Substitutions in a nanobody against a bacterial RlpA-like barrel protein

The starting design is a 116-residue nanobody (VHH), modelled with all three CDR loops against a bacterial RlpA-like protein double-psi beta-barrel domain-containing protein.

Target sequence: MKKLFLSILMIALTAAPGQAQSATYYSSRYQGRKTASGVRFSNSQPMAAHPSLPFGSKVKVTNRKNGKSVIVRVVDRCRCSIDLSQAAFRQIGSLKSGRIPVRIQVLN

Starting nanobody: QLQLVESGGGLVQAGGSMRLSCAASGTIGDYYMGWHRQAPGKQRELVAKIQRGSTDYDDSVKGRFTISRDNTKNTVYLQMNSLKVEDTAVYYCAAGLGIKDEYAYWGQGTQVTVSS

Backbone model:
């Protein structure tokens, strides 16, 4: 009996249940500053910082408390889960919250 | 944690040249990288910075100092020419990930002494 083995490596990307991700936002003092990608930062555009995702990556950021989402591009680096432009943060929460719990999904 | 180690400092005569190196423990291609210096009794000051090929220099070193990077070696250099006694200081390499924390990592420093 011949076995046809097609080994499909299913890489299960499981988020560790105890790792909380959060989003903060940039203050207005960063407006026009040249980011780590070379793109100039704008608080009015859907821009974000992420510790490791490739620059230009599109990510969907969902506020876990209210279910609202925003799509942003990674243009900068941070020592954080994600930092959002104020425009992006306002789509999913109040700036008065400062920091919100989120889910981050990489898009194609 | 990114670690930075400076080397290449020492004693040099005025008018001479010296190259400092800053070896990083990891990939530096996306980092803001810079050289700072601190003379005795003075505050630490930016000397030069580099970000994706764009450079900026303190006015006191323009035309004499050149910052460069080799991303394949994870190393930043400071070429110092036409050295003056007032360039005497401890020189520190610094790195930052993004615009909110430009200088998050620092080396221990290397002494540069310029004699007349």
């Amino acid at each position: 009996m011949k076995k046809l083995f097609l080994s499909i490596l299913m890489i299960a990307l499981t988020a560790a249940p105890g790792q909380a991700q959060s989003a903060t936002y940039y203050s207005s003092r960063y407006q026009g500053r040249k980011t780590a990608s070379g793109v100039r930062f704008s608080n009015s555009q859907p821009m974000a910082a992420h510790p490791s995702l490739p620059f230009g990556s599109k990510v969907k950021v969902t506020n876990r408390k209210n279910g609202k989402s925003v799509i942003v591009r990674v243009v900068d680096r941070c020592r954080c889960s994600i930092d959002l432009s104020q425009a992006a943060f306002r789509q999913i929460g109040s700036l008065k919250s400062g920091r919100i719990p989120v889910r981050i999904q990489v898009l194609n | 944690q990114l670690q930075l180690v400076e080397s290449g400092g020492g004693l040099v005569q005025a008018g001479g040249s010296m190259r400092l190196s800053c070896a990083a423990s990891g990939t530096i291609g996306d980092y803001y990288m810079g050289w700072h210096r601190q003379a005795p009794g003075k505050q630490r000051e930016l000397v030069a910075k580099i970000q994706r090929g764009s450079t900026d220099y303190d006015d006191s070193v323009k035309g004499r100092f050149t910052i460069s990077r080799d991303n394949t070696k994870n190393t930043v250099y400071l070429q110092m020419n036409s050295l003056k006694v007032e360039d005497t200081a401890v020189y520190y390499c610094a790195a930052g990930l993004g615009i909110k924390d430009e200088y998050a990592y620092w080396g221990q420093g290397t002494q540069v002494t310029v004699s007349s």

Numbering runs sequentially along each chain and follows no antibody scheme. In the binder's CDR3, Ile99 nestles among the target's Tyr26, Tyr30, Arg33, Thr35 and Phe41, while Lys100 and Glu102 form salt bridges with target Asp83 and Arg33, respectively. CDR1 and CDR2 lie along the target from Lys34 to Ser37. All structures and outcomes here are computed, with each ranking decided by a predicted interface rather than an experiment.

Each trial modifies the best design so far and is compared with it. Substitutions are always in the binder and carry forward only where stated.

Trial 1 puts valine in place of Asp30 in CDR1 and lysine in place of Gly98 in CDR3. The aspartate grazes target Ala36 and Arg77, and the glycine grazes target Asp76 and Arg77. The variant ranks far worse and cannot be placed reliably. Lysine may not fit where glycine sits, but the effects of the two substitutions cannot be separated.

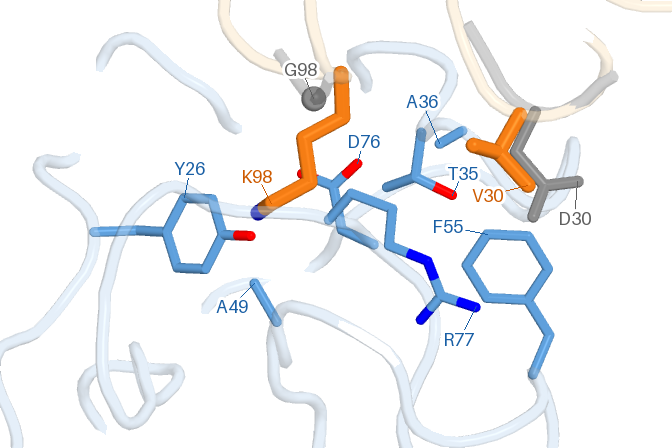
Binder Val30 and Lys98 overlaid on the earlier pose near target Ala36, Asp76 and Arg77, with old side chains gray, new ones orange and target residues blue. Throughout, dashed lines are the polar contacts of just the one model drawn; only those that persist from model to model count as bonds in the text.

Trial 2 tries leucine in place of Arg52, a CDR2 residue resting on the target's loop residue Ser37. The ranking is about the same. Leucine rests on that serine too, suggesting that the contact does not need a positive charge.

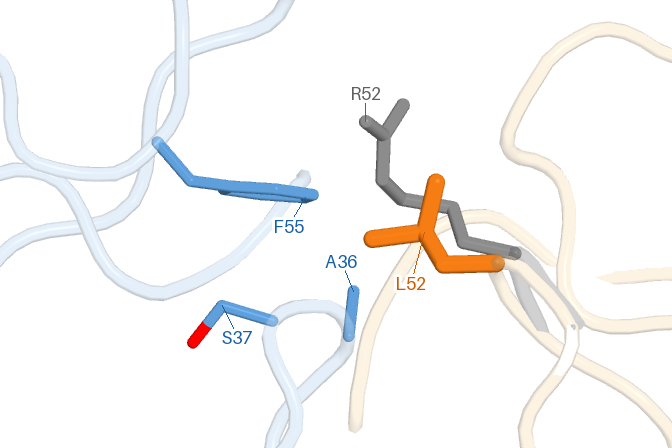
Leucine in place of Arg52 near target Ala36, Ser37 and Phe55, with the old binder overlaid on the new pose.

Trial 3 puts phenylalanine in place of Tyr32 in CDR1. The tyrosine hydrogen-bonds to the backbone of target Lys34 and lies against Thr35 and Ala36. This design ranks better and becomes the best design so far. Phenylalanine gives up the hydrogen bond but keeps the packing, so the ring is probably the useful part. A partly buried hydroxyl may cost more in lost contact with water than its bond repays.

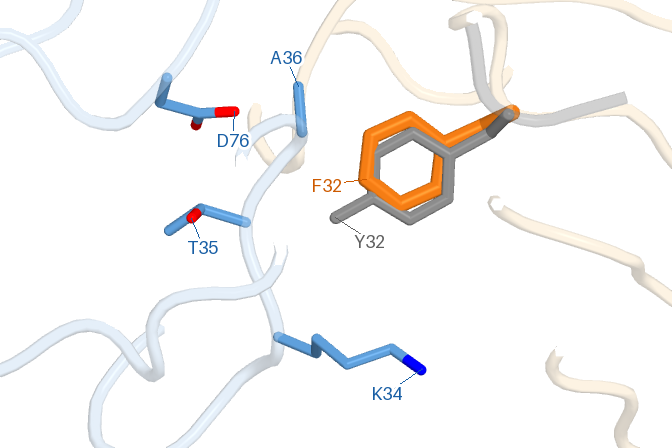
Phenylalanine in place of Tyr32, beside target Lys34, Thr35 and Ala36.

Trial 4 puts valine in place of Glu102, the CDR3 partner of Arg33 on a target strand. It ranks far worse, and no dependable pose emerges. A short, nonpolar side chain cannot pair with arginine, so the missing salt bridge is a likely cause.

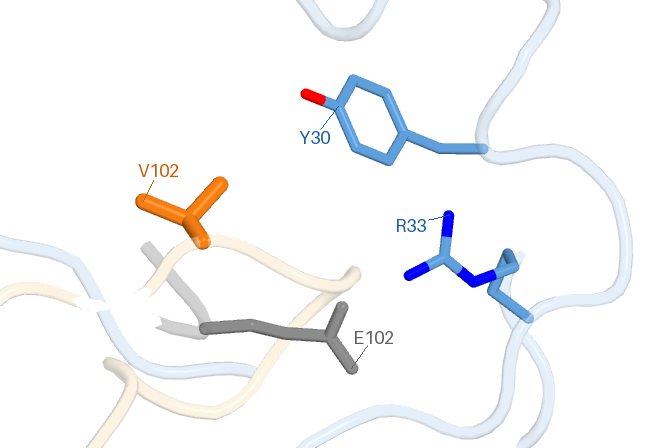
Valine in place of Glu102, overlaid on the earlier pose near target Tyr30 and Arg33.

Trial 5 tests proline in place of Ala104, a CDR3 residue just within reach of the target's loop residue Arg79. The result ranks worse. Proline makes no consistent target contact, binder Leu97 loses its packing against target Arg77, and binder Lys49 no longer sits near the like charge of target Arg33. These wider changes suggest that proline's rigid backbone shifts the loop.

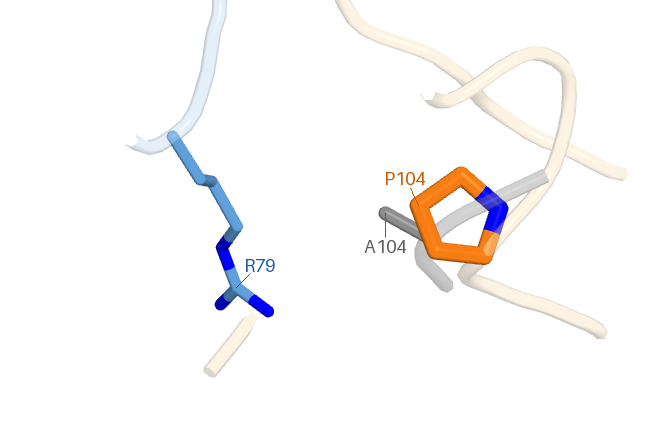
Proline in place of Ala104, with target Arg79.

Trial 6 puts glutamate in place of the same Ala104, at the edge of target Arg79. The design holds roughly level. Glutamate lies against the arginine and forms a salt bridge with it, but a pair at the rim of an interface may gain little over being surrounded by water.

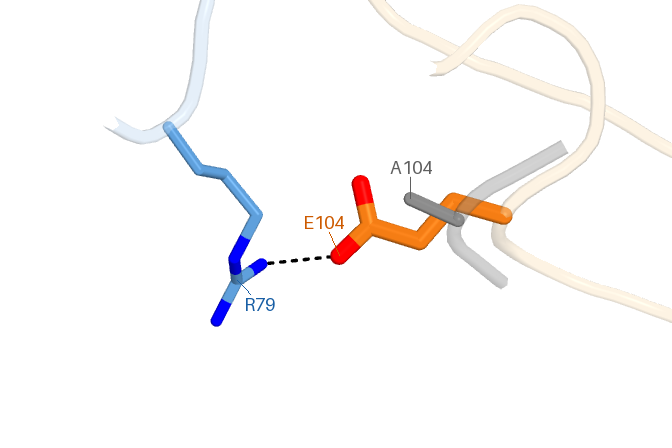
Glutamate in place of Ala104, with target Arg79.

Trial 7 combines tyrosine in place of Phe32 with proline in place of Lys100. The phenylalanine lies on target Thr35 and Ala36. The lysine runs along target Tyr26 and Tyr30, pairs with Asp83 and hydrogen-bonds to the backbone of Tyr25. The combination ranks far worse, with no trustworthy placement. Since the starting design docks with Tyr32, proline is the likelier cause, as it removes the charge and constrains CDR3, though it is not tested alone.

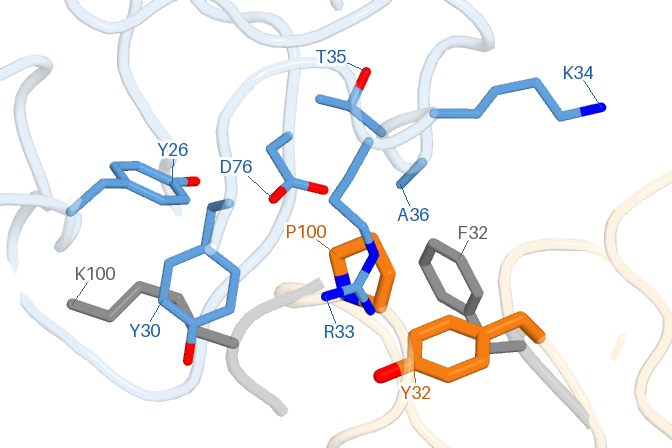
Binder Tyr32 and Pro100 overlaid on the earlier pose near target Tyr26, Tyr30, Thr35 and Ala36.

Trial 8 puts tyrosine in place of Glu102, which pairs with target Arg33. This variant ranks far worse, and its position on the target is uncertain. Aromatic rings can stack against arginine, but here a ring apparently cannot stand in for the carboxylate.

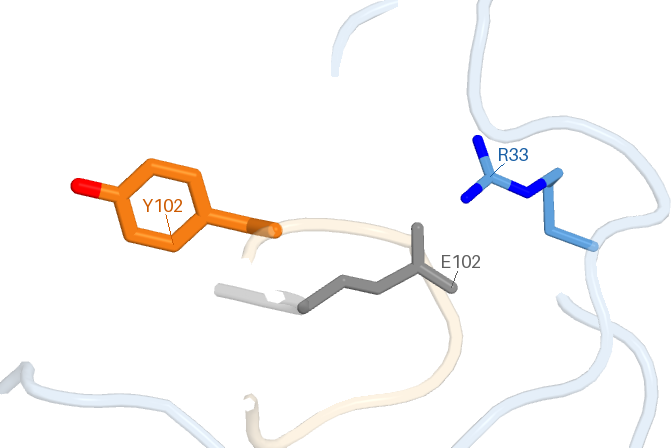
Tyrosine in place of Glu102, overlaid on the earlier pose near target Arg33.

Trial 9 introduces tryptophan in place of Gln51 in CDR2, which hydrogen-bonds to the backbone of target Thr35. The design ranks worse. Tryptophan spreads over target Lys34, Ala36 and Gly38 without making that bond. This stretch of accessible backbone seems better served by a slim polar partner than by a broad ring.

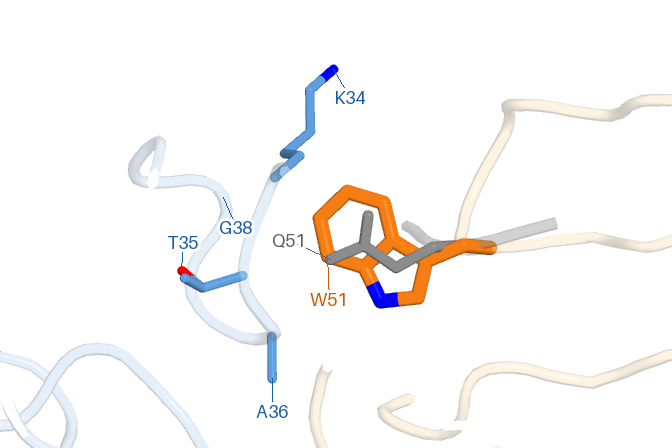
Tryptophan in place of Gln51, beside target Lys34, Thr35, Ala36 and Gly38.

Trial 10 puts leucine in place of Ile99 and isoleucine in place of Lys100. Both original residues touch target Tyr26 and Tyr30, with the isoleucine also reaching Arg33, Thr35 and Phe41, and the lysine bonding to Tyr25 and Asp83. The pair ranks far worse and yields no reliable complex. Losing the lysine's polar contacts is a plausible reason, although neither substitution is isolated.

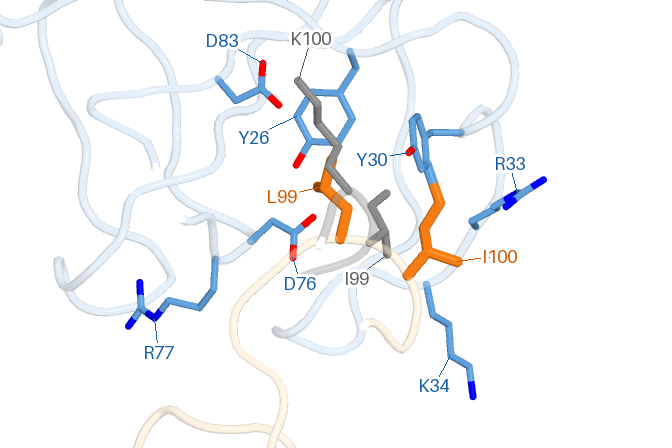
Leucine in place of Ile99 and isoleucine in place of Lys100, with target Tyr26, Tyr30, Arg33 and Asp83.

Trial 11 pairs methionine in place of Ile99, amid the target's aromatic residues, with tyrosine in place of Asp101, which brushes target Arg79. It ranks far worse. Methionine keeps the isoleucine's contacts, including a backbone hydrogen bond to target Asp76, and adds target Lys34, while tyrosine meets target Cys78. The contacts do not explain the drop.

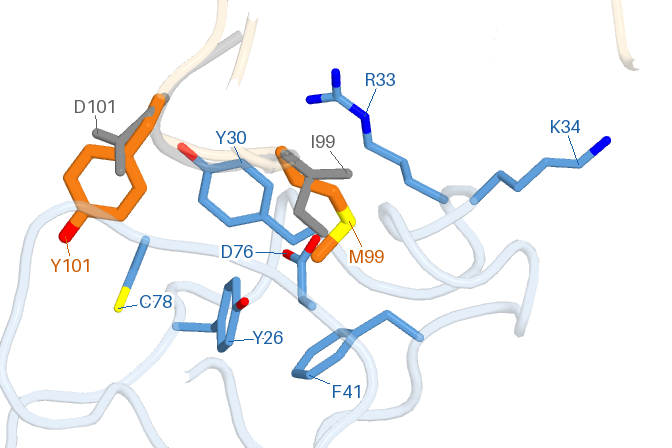
Methionine in place of Ile99 and tyrosine in place of Asp101, with target Tyr30, Lys34, Phe41 and Cys78.

Trial 12 puts phenylalanine in place of Leu97, which lies on target Arg77 and Arg79, and valine in place of Ile99 in the aromatic cluster. Together they rank far worse. Phenylalanine adds target Cys78. Valine keeps target Tyr30, Arg33 and the Asp76 bond but loses Tyr26, Thr35 and Phe41, and binder Lys49 parts from target Arg33. Extra bulk at 97 or shorter reach at 99 could be responsible.

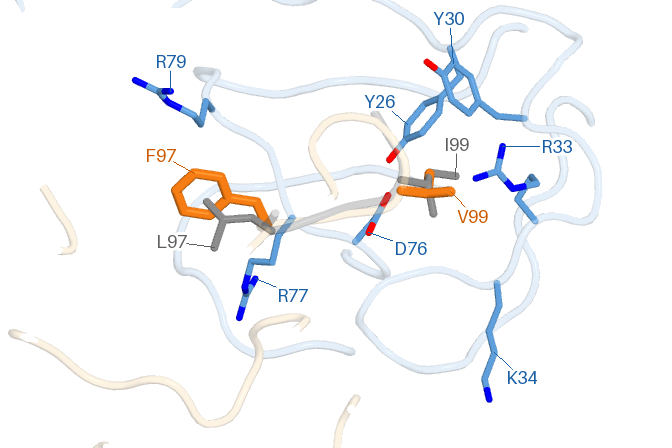
Phenylalanine in place of Leu97 and valine in place of Ile99, with target Tyr30, Arg33, Arg77 and Arg79.

Trial 13 tests phenylalanine in place of Arg52 and valine in place of Asp101. In the best design so far, the arginine only skims target Ala36, Ser37 and Gly38, as the aspartate does target Arg79. The variant ranks far worse and finds no convincing pose. Such light contacts do not account for this, though the aspartate may help shape CDR3.

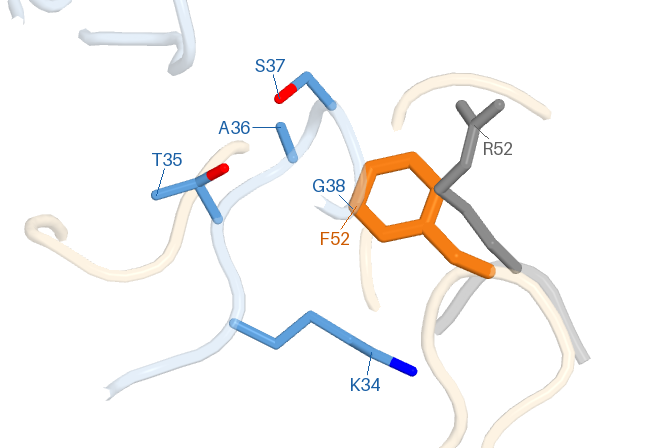
Phenylalanine in place of Arg52, overlaid on the earlier pose along target Lys34 to Gly38.

Trial 14 puts asparagine in place of Lys100, which contacts target Tyr25, Tyr26, Tyr30 and Asp83. The substitution ranks worse. Asparagine still lies against target Tyr26 and Tyr30, but the bond to the Tyr25 backbone disappears and the Asp83 salt bridge becomes a neutral hydrogen bond. Lysine's length and charge therefore appear to matter, consistent with the proline and isoleucine variants.

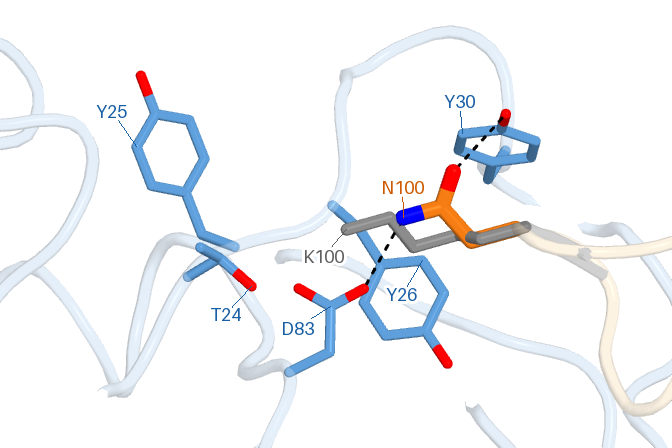
Asparagine in place of Lys100, beside target Tyr25, Tyr26, Tyr30 and Asp83.

Trial 15 tries threonine in place of Ala104, which lightly touches target Arg79. The ranking hardly moves. Threonine makes fuller contact with the arginine, but as with glutamate, added contact here seems to count for little.

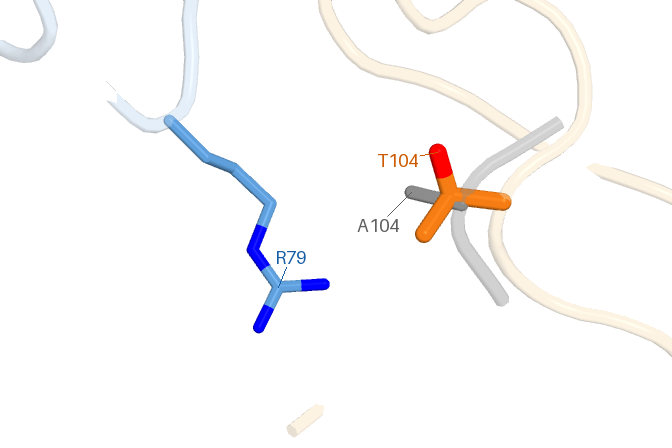
Threonine in place of Ala104, with target Arg79.

Trial 16 combines methionine in place of Ile99, in the aromatic cluster, with arginine in place of Glu102, the partner of target Arg33. The design ranks worse. Methionine again adds target Lys34, the new arginine finds no steady partner, and binder Lys49 leaves target Arg33. Elsewhere, binder Asp30 gains packing with target Phe55 and a salt bridge to target Arg77, and binder Asp101 settles against target Arg79. These gains may partly offset the lost bridge, which could explain a milder drop than with valine or tyrosine at 102.

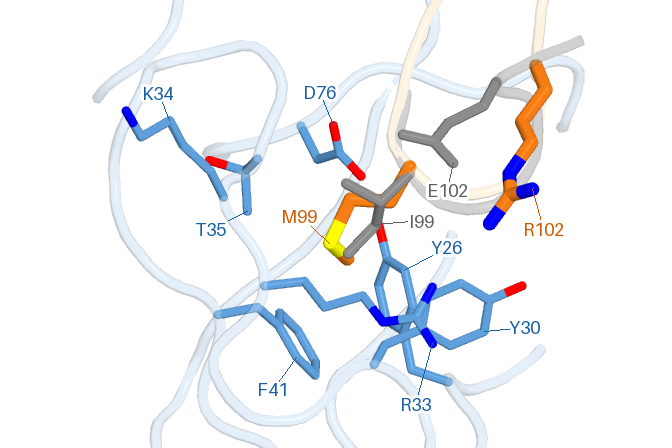
Methionine in place of Ile99 and arginine in place of Glu102, with target Tyr30, Arg33, Lys34 and Phe41.

Trial 17 puts proline in place of Leu97, which rests on target Arg77 and Arg79, and leucine in place of Ile99, which touches target Tyr26, Tyr30, Arg33, Thr35 and Phe41. This pair ranks better and is kept. Proline only grazes the target, and leucine retains just target Tyr30, Arg33 and the backbone bond to Asp76. However, binder Lys100 gains a hydrogen bond to target Thr24, and binder Asp101 presses against target Arg79, while also nearing the like charge of target Asp83. The pair may set CDR3 in a shape that serves these neighbours, but neither substitution can be credited alone.

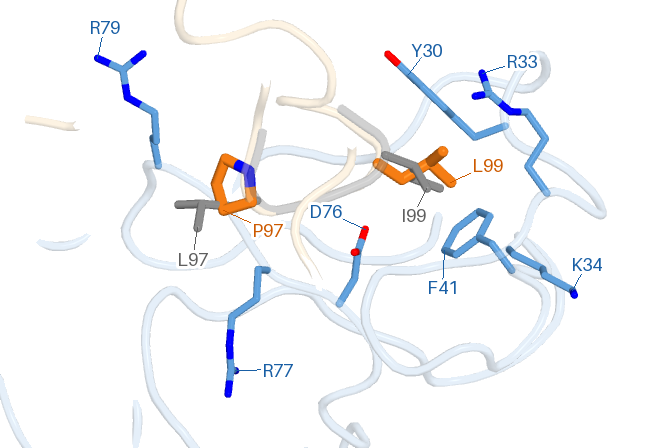
Proline in place of Leu97 and leucine in place of Ile99, with target Tyr30, Arg33, Asp76 and Arg79.

The best design overall carries Phe32, Pro97 and Leu99. It ranks far better than the start, and its interface is predicted with moderate confidence.

Final nanobody: QLQLVESGGGLVQAGGSMRLSCAASGTIGDYFMGWHRQAPGKQRELVAKIQRGSTDYDDSVKGRFTISRDNTKNTVYLQMNSLKVEDTAVYYCAAGPGLKDEYAYWGQGTQVTVSS

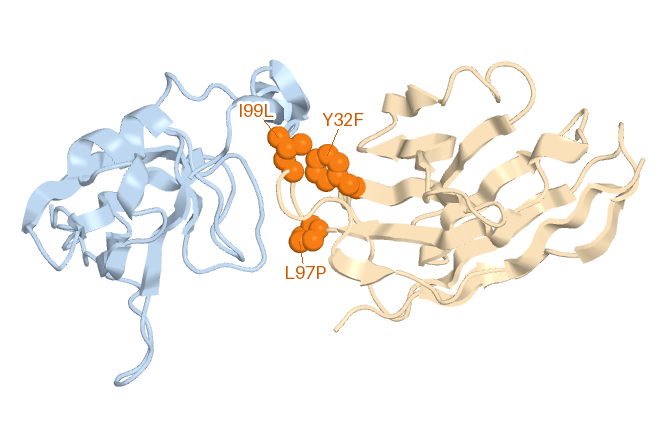
The whole final complex, with the target pale blue, the binder pale orange and the side chains that differ from the start as orange spheres.

Against this target, the predictions favor an interface carried by CDR3. Binder position 100 wants a long, positive side chain that passes target Tyr26 and Tyr30 to reach Asp83, and position 102 wants an acid facing target Arg33. Position 99 suits a hydrophobic residue against target Tyr30 and Arg33, with its backbone bonded to target Asp76. Leucine there does best when accompanied by proline at 97. Outside CDR3, the favored binder residues are a plain aromatic ring at 32 and a polar residue at 51 that can bond to the target backbone, at Ala36 in the final model.

The predictions tolerate leucine at binder position 52 and glutamate or threonine at 104, without clear gain. They disfavor removing the charges of Lys100 or Glu102, a bulky ring at 51 and proline at 104. The binder's Asp30, Gly98 and Asp101 also look safer left alone, although that evidence comes only from paired substitutions. Added contact by itself is a poor guide to predicted binding here, so a new design should first preserve the salt bridges to target Asp83 and Arg33.